The target is a bacterial glyoxalase/bleomycin resistance protein/dioxygenase.

Target sequence: MIRPIPEGYHSVTPMFMFKDCRKAIEFYKMAFGAQERYAMPGPDGNGVMHAEVQVGDSIIMMGDEFPQQNCKSAESIGGSPVSFYLYVENVDAAFRRAVEAGATVEMEVQEMFWGDRAGSLRDPFGYNWMLATHTREPSPEEIREGAKEAFSQMDKG

Starting antibody Fv, heavy (HC) and light (LC) chains, each numbered sequentially: VH: QVQLEQSGAEVKKPGSSVKVSCKASGPSIFDYNISWVRQAPGQGLEWMGRIVPVIEVANYAQKFQGRVTFTADKSTATSYMELRSLKSEDTAVYYCARTGDLDEYDGMDVWGLGTTVTVSS VL: DIVMTQSPLSLPVIPGEPASISCRSSQSLVSADGKNFLDWYLQKPGQSPQLLIYLASNRASGVPDRFSGSGSGTDFTLTISRVEAEDVGVYYCLQGYQVNLRTFGGGTKLEIK

The predicted pose of the binder on its target:
């Protein structure tokens, strides 16, 4: 029987475009321990028309950009409005690994008011990542108070 | 048994530049990171910086910032270290070393044989 | 910047006896997850350096079990339980705590008396 949602995929499965997808695959293998599932070359045998990597329990679809068909990379746009939130067993180790592989630190790993120990990175292709380990289960009231405190610190700075 | 192959010894004049190459005899250097370390005669080891060849991003020790450039060439699977504005104190053996274990830690577990650079008038 | 200080500078030993080399850092090398980012390298005469110990206490592949590393925070020790003639050379510690910077200690020359 054909499954409408293929085994191993989720209803929301991200798809990223790159100027050089092969380079991105190799970076995600180094930075996040991604496993390459497969990569399909373009019609002339060059580049990557479609690829998939496994990161933790999630599949990320990838490919070389097609700007003329509005399939642009973060590099071509000059940024990305999407941040990926990656849960890991040990955020301190995972964050260090990603920076060693070439990611840029945007926010160092710290305790967040919503119960995660988290830090944020920009990858070399312009995509944003939050790496986190869930460490606490704050009450709804604790979350509300922590959010107020965080916003008050933003105004001072 | 993996080794990093480095270019041969160089004799240079002050004010010139030198470019040392580093190529793995097994898996491509694009599968891991490369550090550069130098050692002046009779002195200890000095870390110069590192490159991530797959994305060609480099970090340099402050002492060398502005004078050194690391590059990588995918077509030849070779990484390069270029040191400019050479002075006599740049006389040293220059090593490349592999780092980039995807586990928890990057040690420099494979080293090149070194490239002697002599800067004299 | 992290400063790495090794002692002694020179260590004459008799084969078969133990040896111990100290490395101190100007700040803690322990990360939030408890790992100590301190490595040990040996450079034998006329050779390239080779990795001996990583993360303070783990032996690299192929390193004899007479080599061991210990310590935490700012104070680290490399111990050779029974020195052999082939162990002569200069030993270096290296801090790897900073992601984009590595710093070697000044070295300890191990010599046979």
């Amino acid at each position: 029987m054909i499954r409408p949602i293929p085994e191993g995929y989720h209803s929301v499965t991200p798809m990223f475009m790159f100027k050089d997808c092969r380079k991105a695959i190799e970076f995600y293998k180094m930075a996040f321990g991604a496993q390459e599932r497969y990569a399909m070359p373009g019609p002339d045998g060059n580049g990557v028309m479609h690829a998939e990597v496994q990161v933790g329990d999630s599949i990320i679809m990838m490919g070389d950009e097609f700007p003329q068909q509005n399939c642009k990379s973060a590099e071509s746009i000059g940024g990305s409005p999407v941040s990926f939130y990656l849960y890991v067993e040990n955020v301190d180790a995972a964050f260090r690994r990603a920076v060693e592989a070439g990611a840029t630190v945007e926010m160092e790993v710290q305790e967040m008011f919503w119960g995660d120990r988290a830090g944020s990175l920009r990858d070399p292709f312009g995509y944003n990542w939050m790496l986190a380990t869930h460490t606490r289960e704050p009450s709804p009231e604790e979350i509300r108070e922590g959010a107020k405190e965080a916003f008050s610190q933003m105004d001072k700075g | 048994q993996v080794q990093l192959e480095q270019s041969g010894a160089e004799v240079k004049k002050p004010g010139s530049s030198v470019k040392v190459s580093c190529k793995a005899s097994g898996p491509s250097i694009f599968d891991y990171n490369i550090s550069w370390v130098r050692q002046a005669p009779g002195q200890g080891l000095e870390w110069m910086g590192r490159i991530v060849p797959v994305i060609e991003v480099a970090n340099y020790a402050q002492k060398f910032q502005g004078r050194v450039t690391f590059t990588a060439d995918k077509s030849t699977a070779t990484s390069y270290m270029e040191l400019r504005s050479l002075k006599s104190e740049d006389t040293a053996v220059y090593y490349c070393a592999r780092t980039g274990d995807l586990d928890e830690y990057d040690g420099m577990d494979v080293w090149g044989l070194g490239t002697t650079v002599t800067v004299s008038s | 910047d992290i400063v790495m200080t090794q002692s002694p500078l020179s260590l004459p030993v008799i084969p078969g006896e133990p040896a111990s080399i100290s490395c101190r850092s100007s700040q803690s090398l322990v990360s939030a997850d408890g790992k100590n980012f301190l490595d040990w390298y040996l450079q034998k005469p006329g050779q390239s350096p080779q990795l001996l110990i990583y993360l303070a206490s783990n032996r690299a592949s192929g390193v004899p079990d007479r080599f061991s590393g210990s310590g935490s925070g700012t104070d680290f020790t490399l111990t050779i339980s029974r020195v052999e003639a082939e162990d002569v050379g200069v030993y270096y510690c290296l801090q790897g705590y900073q992601v984009n910077l590595r710093t070697f200690g000044g070295g300890t020359k191990l010599e046979i008396k």

All structures and binding effects described here are computed predictions rather than laboratory measurements.

The first candidate pairs HC Val54Ile with HC Asp106Gln. Val54, in CDR-H2, rests against target Lys23 and Glu26, while Asp106, in CDR-H3, sits near the like-charged target Glu100. With both in place, the binder appears in the model to outbind the starting design and becomes the reference. Ile54 packs against Glu26, and Gln106 makes no lasting contact. Relief of charge repulsion plausibly helps, though neither mutation is tested alone.

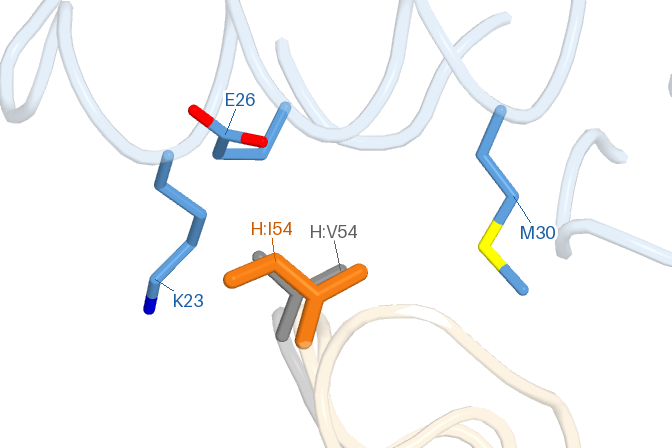
HC Val54Ile near target Lys23, Glu26 and Met30, with the old side chain gray, the new one orange and target residues blue. In every panel, a dashed line is a polar contact in that particular model; the discussion ignores those that don't recur across predictions.

Next come HC Ile54Leu, HC Asp103Asn, LC Asp33Arg and LC Arg102Leu. In that order, the original residues pack against target Glu26, pair with Arg97, contact Asn90 and Asp92, and pair with Glu100 near Arg96. Introduce all four and what you get is a steep decline in predicted binding. No reliable pose emerges, possibly because two salt bridges are removed at once.

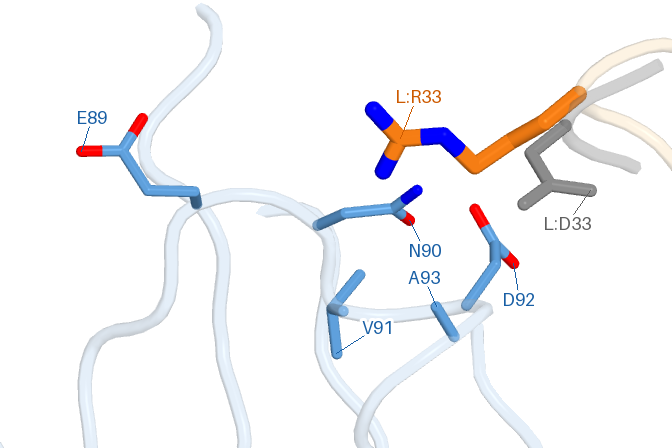
LC Asp33Arg, laid onto the earlier pose, near target Asn90, Asp92 and Ala93.

HC Asn33Asp and HC Leu102Trp replace a hydrogen bond partner of the target's Glu100 backbone and a leucine touching target Met30 and Ala101. With these, the binder is expected to bind far less tightly, and its position becomes uncertain. Aspartate may be repelled by Glu100, or tryptophan may be too bulky.

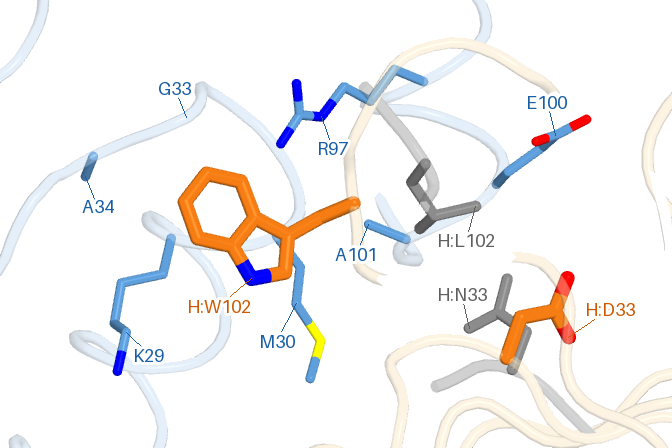
HC Leu102Trp and HC Asn33Asp near target Met30, Arg97, Glu100 and Ala101.

LC Leu101Gly removes a CDR-L3 side chain with no stable target contact. The resulting binder is predicted to outbind the reference and replaces it. Gly101 also stays clear, but HC Ile54 now reaches target Met30, and HC Val57 meets target Gly102 and Pro124. The effect seems indirect, perhaps letting the heavy chain settle differently.

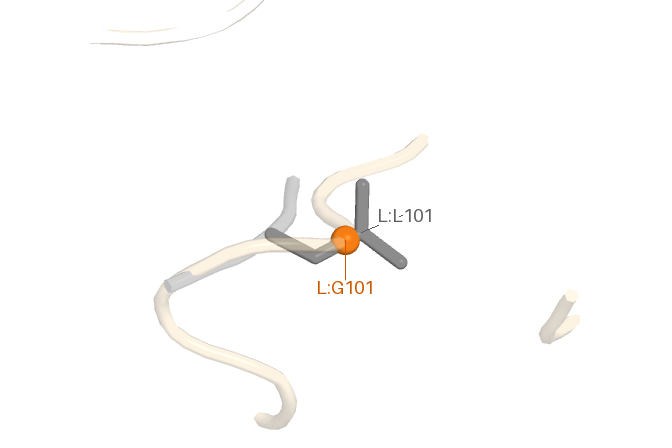
LC Leu101Gly, with the old binder laid onto the new pose and no target residue close enough to draw.

LC Tyr97Asp and LC Val99Leu alter the same loop. Tyr97's backbone hydrogen-bonds to target Arg96, and LC Val99 nestles against target Arg96, Val99 and Glu100. Introduce the pair and modelled binding falls sharply. The complex cannot be placed with confidence; leucine may crowd the site, or aspartate may unsettle the loop.

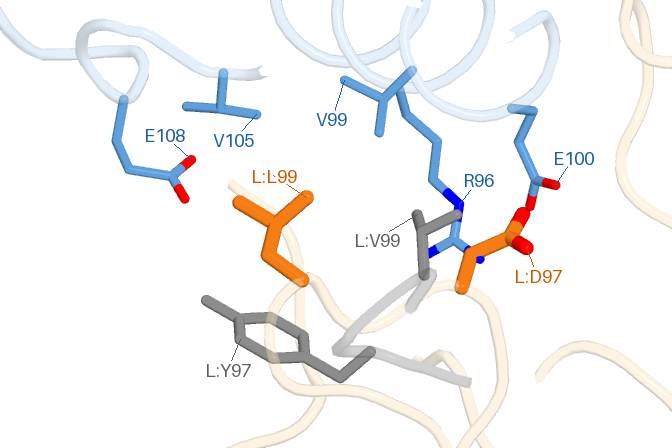
LC Tyr97Asp and LC Val99Leu, laid onto the earlier pose, near target Arg96, Val99 and Glu100.

HC Tyr105Leu exchanges a CDR-H3 ring that leans on target Arg96. With leucine, the binder is expected to bind more tightly, making this the reference. Leu105 only grazes Arg96, and HC Leu102 loses its contact with target Met30, so the contacts do not explain the gain.

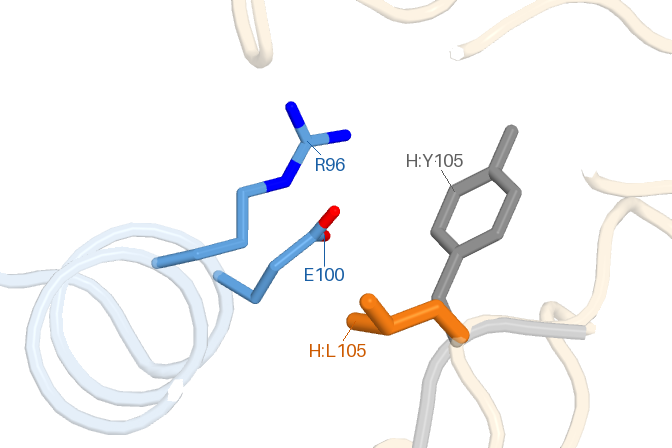
HC Tyr105Leu near target Arg96 and Glu100.

HC Ile54Lys puts a charge where isoleucine lies against target Glu26 and Met30. With it in place, the binder appears to roughly match the reference in predicted binding and is not kept. Lys54 preserves both contacts and adds a salt bridge to Glu26. HC Arg50 gains one to target Glu100, while HC Glu56 loses one to target Lys23, so the changes may offset each other.

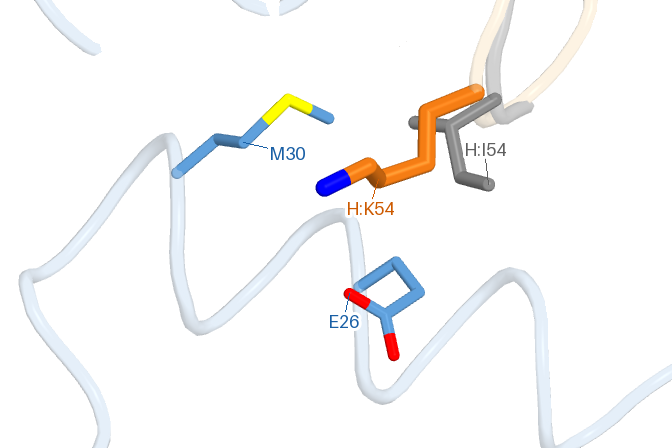
HC Ile54Lys near target Glu26 and Met30.

LC Tyr97Gly strips the side chain from a residue that holds target Arg96 through its backbone. Introduce it and computed binding declines. The hydrogen bond disappears and heavy-chain packing rearranges, with HC Ile54 and Ile55 both leaving target Met30. Tyrosine probably helps hold the loop in a shape that presents its backbone.

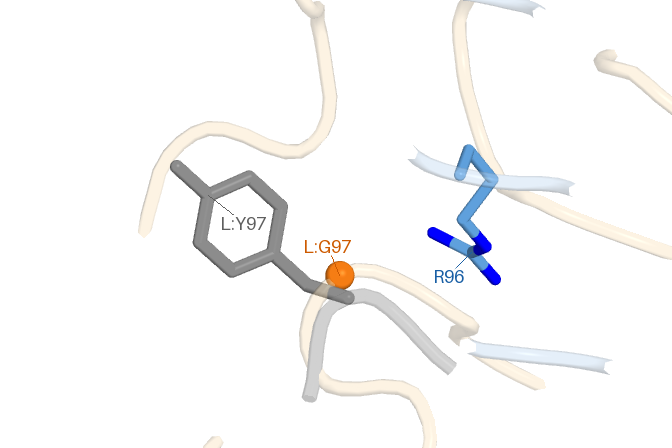
LC Tyr97Gly near target Arg96.

The next candidate combines HC Ile54Lys, HC Asp101Asn, HC Leu105Tyr and LC Ala32Gly. Ile54 packs against target Glu26 and Met30, Asp101 has no consistent partner, Leu105 skims target Arg96, and Ala32 brushes target Asp92 and Arg117. With all four, the binder is expected to bind more tightly and becomes the reference. Contacts hardly change: Lys54 keeps its packing, here without a salt bridge, and Tyr105 and Gly32 touch only lightly. This comparison cannot assign the credit.

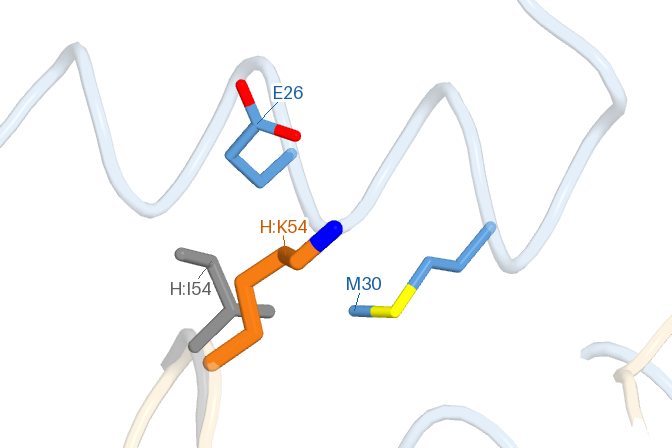
HC Ile54Lys near target Glu26 and Met30.

LC Gly96Gln adds a side chain to another backbone partner of target Arg96. In the model, this binder appears to match the reference, which stays. The hydrogen bond survives, and LC Gly32 gains a backbone bond to target Asp92. Position 96 seems to work through its main chain, with room for glutamine.

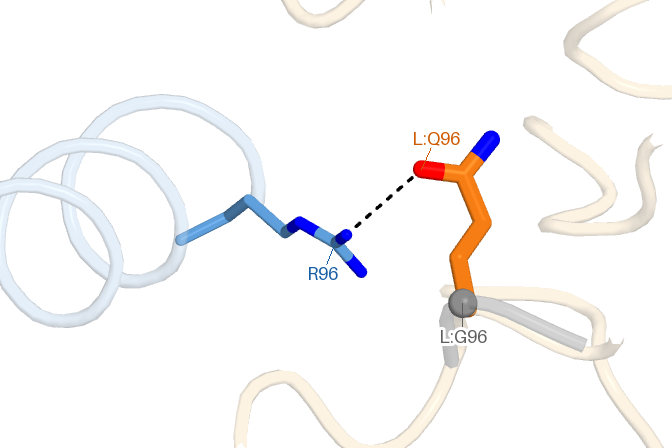
LC Gly96Gln near target Arg96.

HC Arg50Met comes with HC Tyr105Lys. Arg50 hydrogen-bonds to the backbone of target Val99 and Glu100, and both packs and forms a salt bridge with Glu100; Tyr105 grazes target Arg96 and Glu100. Introduce both and there is no clear shift in predicted binding, so neither is kept. Met50 just brushes Glu100, Lys105 has no settled contact, and LC Gly32 again bonds to target Asp92. That bond, or lysine's charge, might compensate for losing arginine.

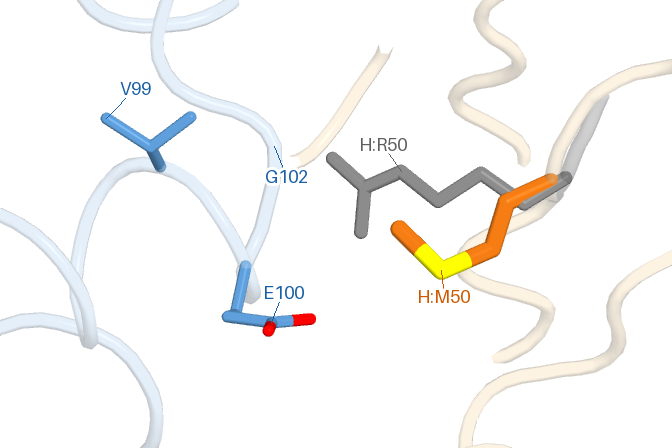
HC Arg50Met near target Val99, Glu100 and Gly102.

LC Asp33Glu, Phe37Arg, Gly96Tyr and Arg102Phe arrive together. Asp33 packs against target Asp92, Phe37 and Gly96 engage target Arg96, and Arg102 pairs with target Glu100. With this set, the binder is expected to bind much less tightly. Glu33 shifts to target Ala93, Tyr96 keeps the backbone bond, Arg37 presses a positive charge against Arg96, and Phe102 loses contact. The new repulsion and missing salt bridge are likely contributors.

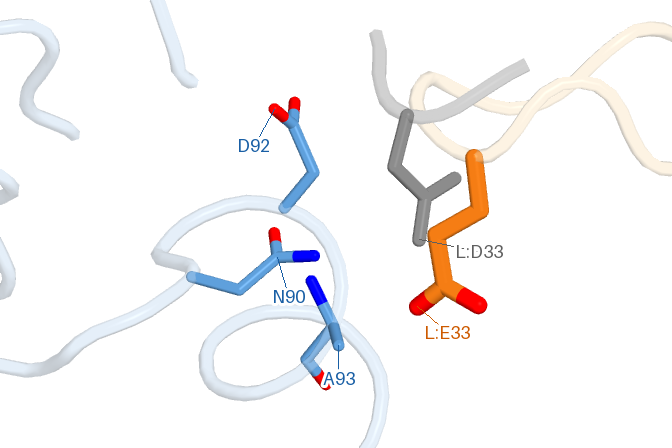
LC Asp33Glu near target Asn90, Asp92 and Ala93.

LC Gly32Ala restores a methyl group in CDR-L1, where glycine lightly touches target Asp92 and Arg117. With it back, the binder is predicted to underperform the reference. The contacts are unchanged, so backbone flexibility may be what matters. This suggests that LC Ala32Gly contributed to the earlier combined gain.

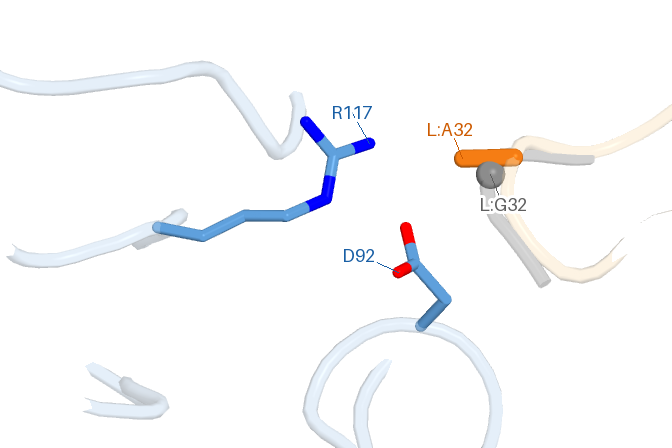
LC Gly32Ala near target Asp92 and Arg117.

HC Arg50Tyr replaces the arginine that engages target Val99 and Glu100. Introduce it and what you get is a decline in modelled binding. Tyr50 keeps the bond to Val99's backbone but loses every Glu100 contact. That loss probably matters, though the tolerated Met50/Lys105 pair shows that arginine is not always required.

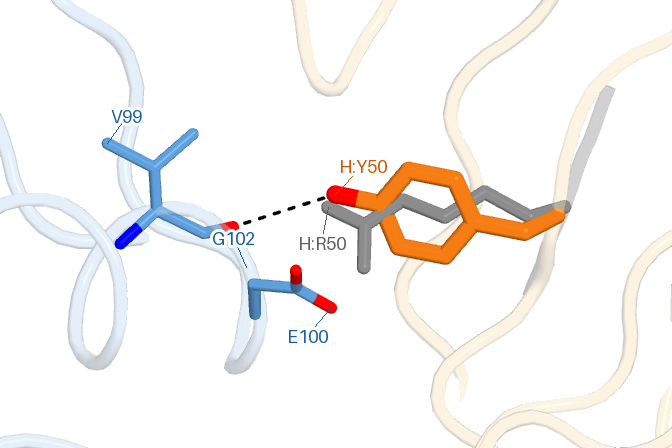
HC Arg50Tyr near target Val99, Glu100 and Gly102.

LC Phe37His swaps the ring lying against target Arg96 for a smaller, polar one. With histidine, the binder is expected to bind less tightly. His37 still packs there and adds a hydrogen bond, but LC Asp33 loses its contact with target Asp92. Phenylalanine's nonpolar face probably suits the arginine better.

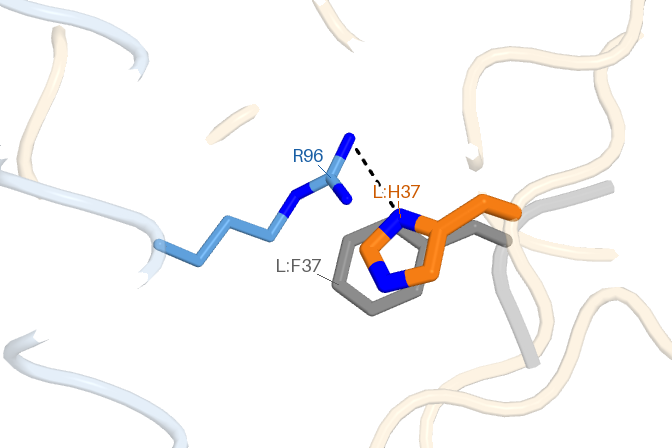
LC Phe37His near target Arg96.

The best design overall is the standing reference, predicted to bind far better than the start, with a confidently modelled interface. It carries HC Val54Lys, Asp101Asn and Asp106Gln, plus LC Ala32Gly and Leu101Gly; HC position 105 is back to tyrosine.

Final sequence: VH: QVQLEQSGAEVKKPGSSVKVSCKASGPSIFDYNISWVRQAPGQGLEWMGRIVPKIEVANYAQKFQGRVTFTADKSTATSYMELRSLKSEDTAVYYCARTGNLDEYQGMDVWGLGTTVTVSS VL: DIVMTQSPLSLPVIPGEPASISCRSSQSLVSGDGKNFLDWYLQKPGQSPQLLIYLASNRASGVPDRFSGSGSGTDFTLTISRVEAEDVGVYYCLQGYQVNGRTFGGGTKLEIK

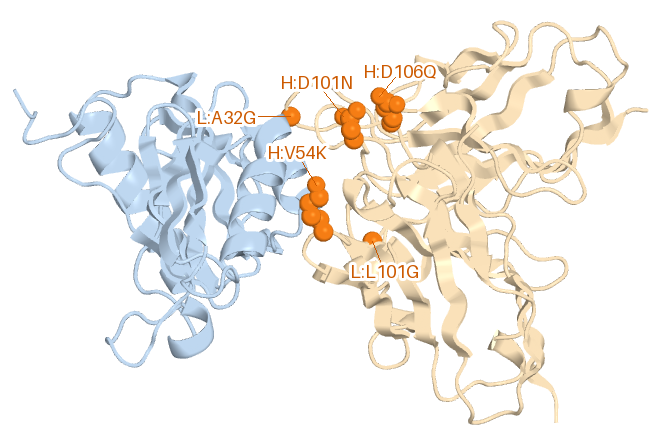
The final complex, with the target pale blue, the binder pale orange and side chains that differ from the start as orange spheres.

The predictions favor a binder built around the target helix bearing Arg96, Arg97 and Glu100. Arg96 suits a nonpolar aromatic ring at LC 37, valine alongside at LC 99, and backbone hydrogen bonding from CDR-L3, with tyrosine retained at LC 97. Arg97 pairs with an acid at HC 103. Glu100 takes positive partners at HC 50 and LC 102, and a neutral amide at HC 33 for its backbone. The patch around target Phe27, Met30, Ala101 and Pro124 takes aliphatic side chains from HC 52, 55, 57 and 102, while HC 54 accepts isoleucine or lysine beside target Glu26. Glycine is favored at LC 32 and LC 101, though neither makes a firm contact.

The predictions disfavor glycine at LC 97, histidine at LC 37 and tyrosine at HC 50. On evidence from combined mutations only, they also argue against acids near target Glu100, added positive charge against target Arg96, extra bulk at HC 102 or LC 99, and replacing LC Asp33 and Arg102 together.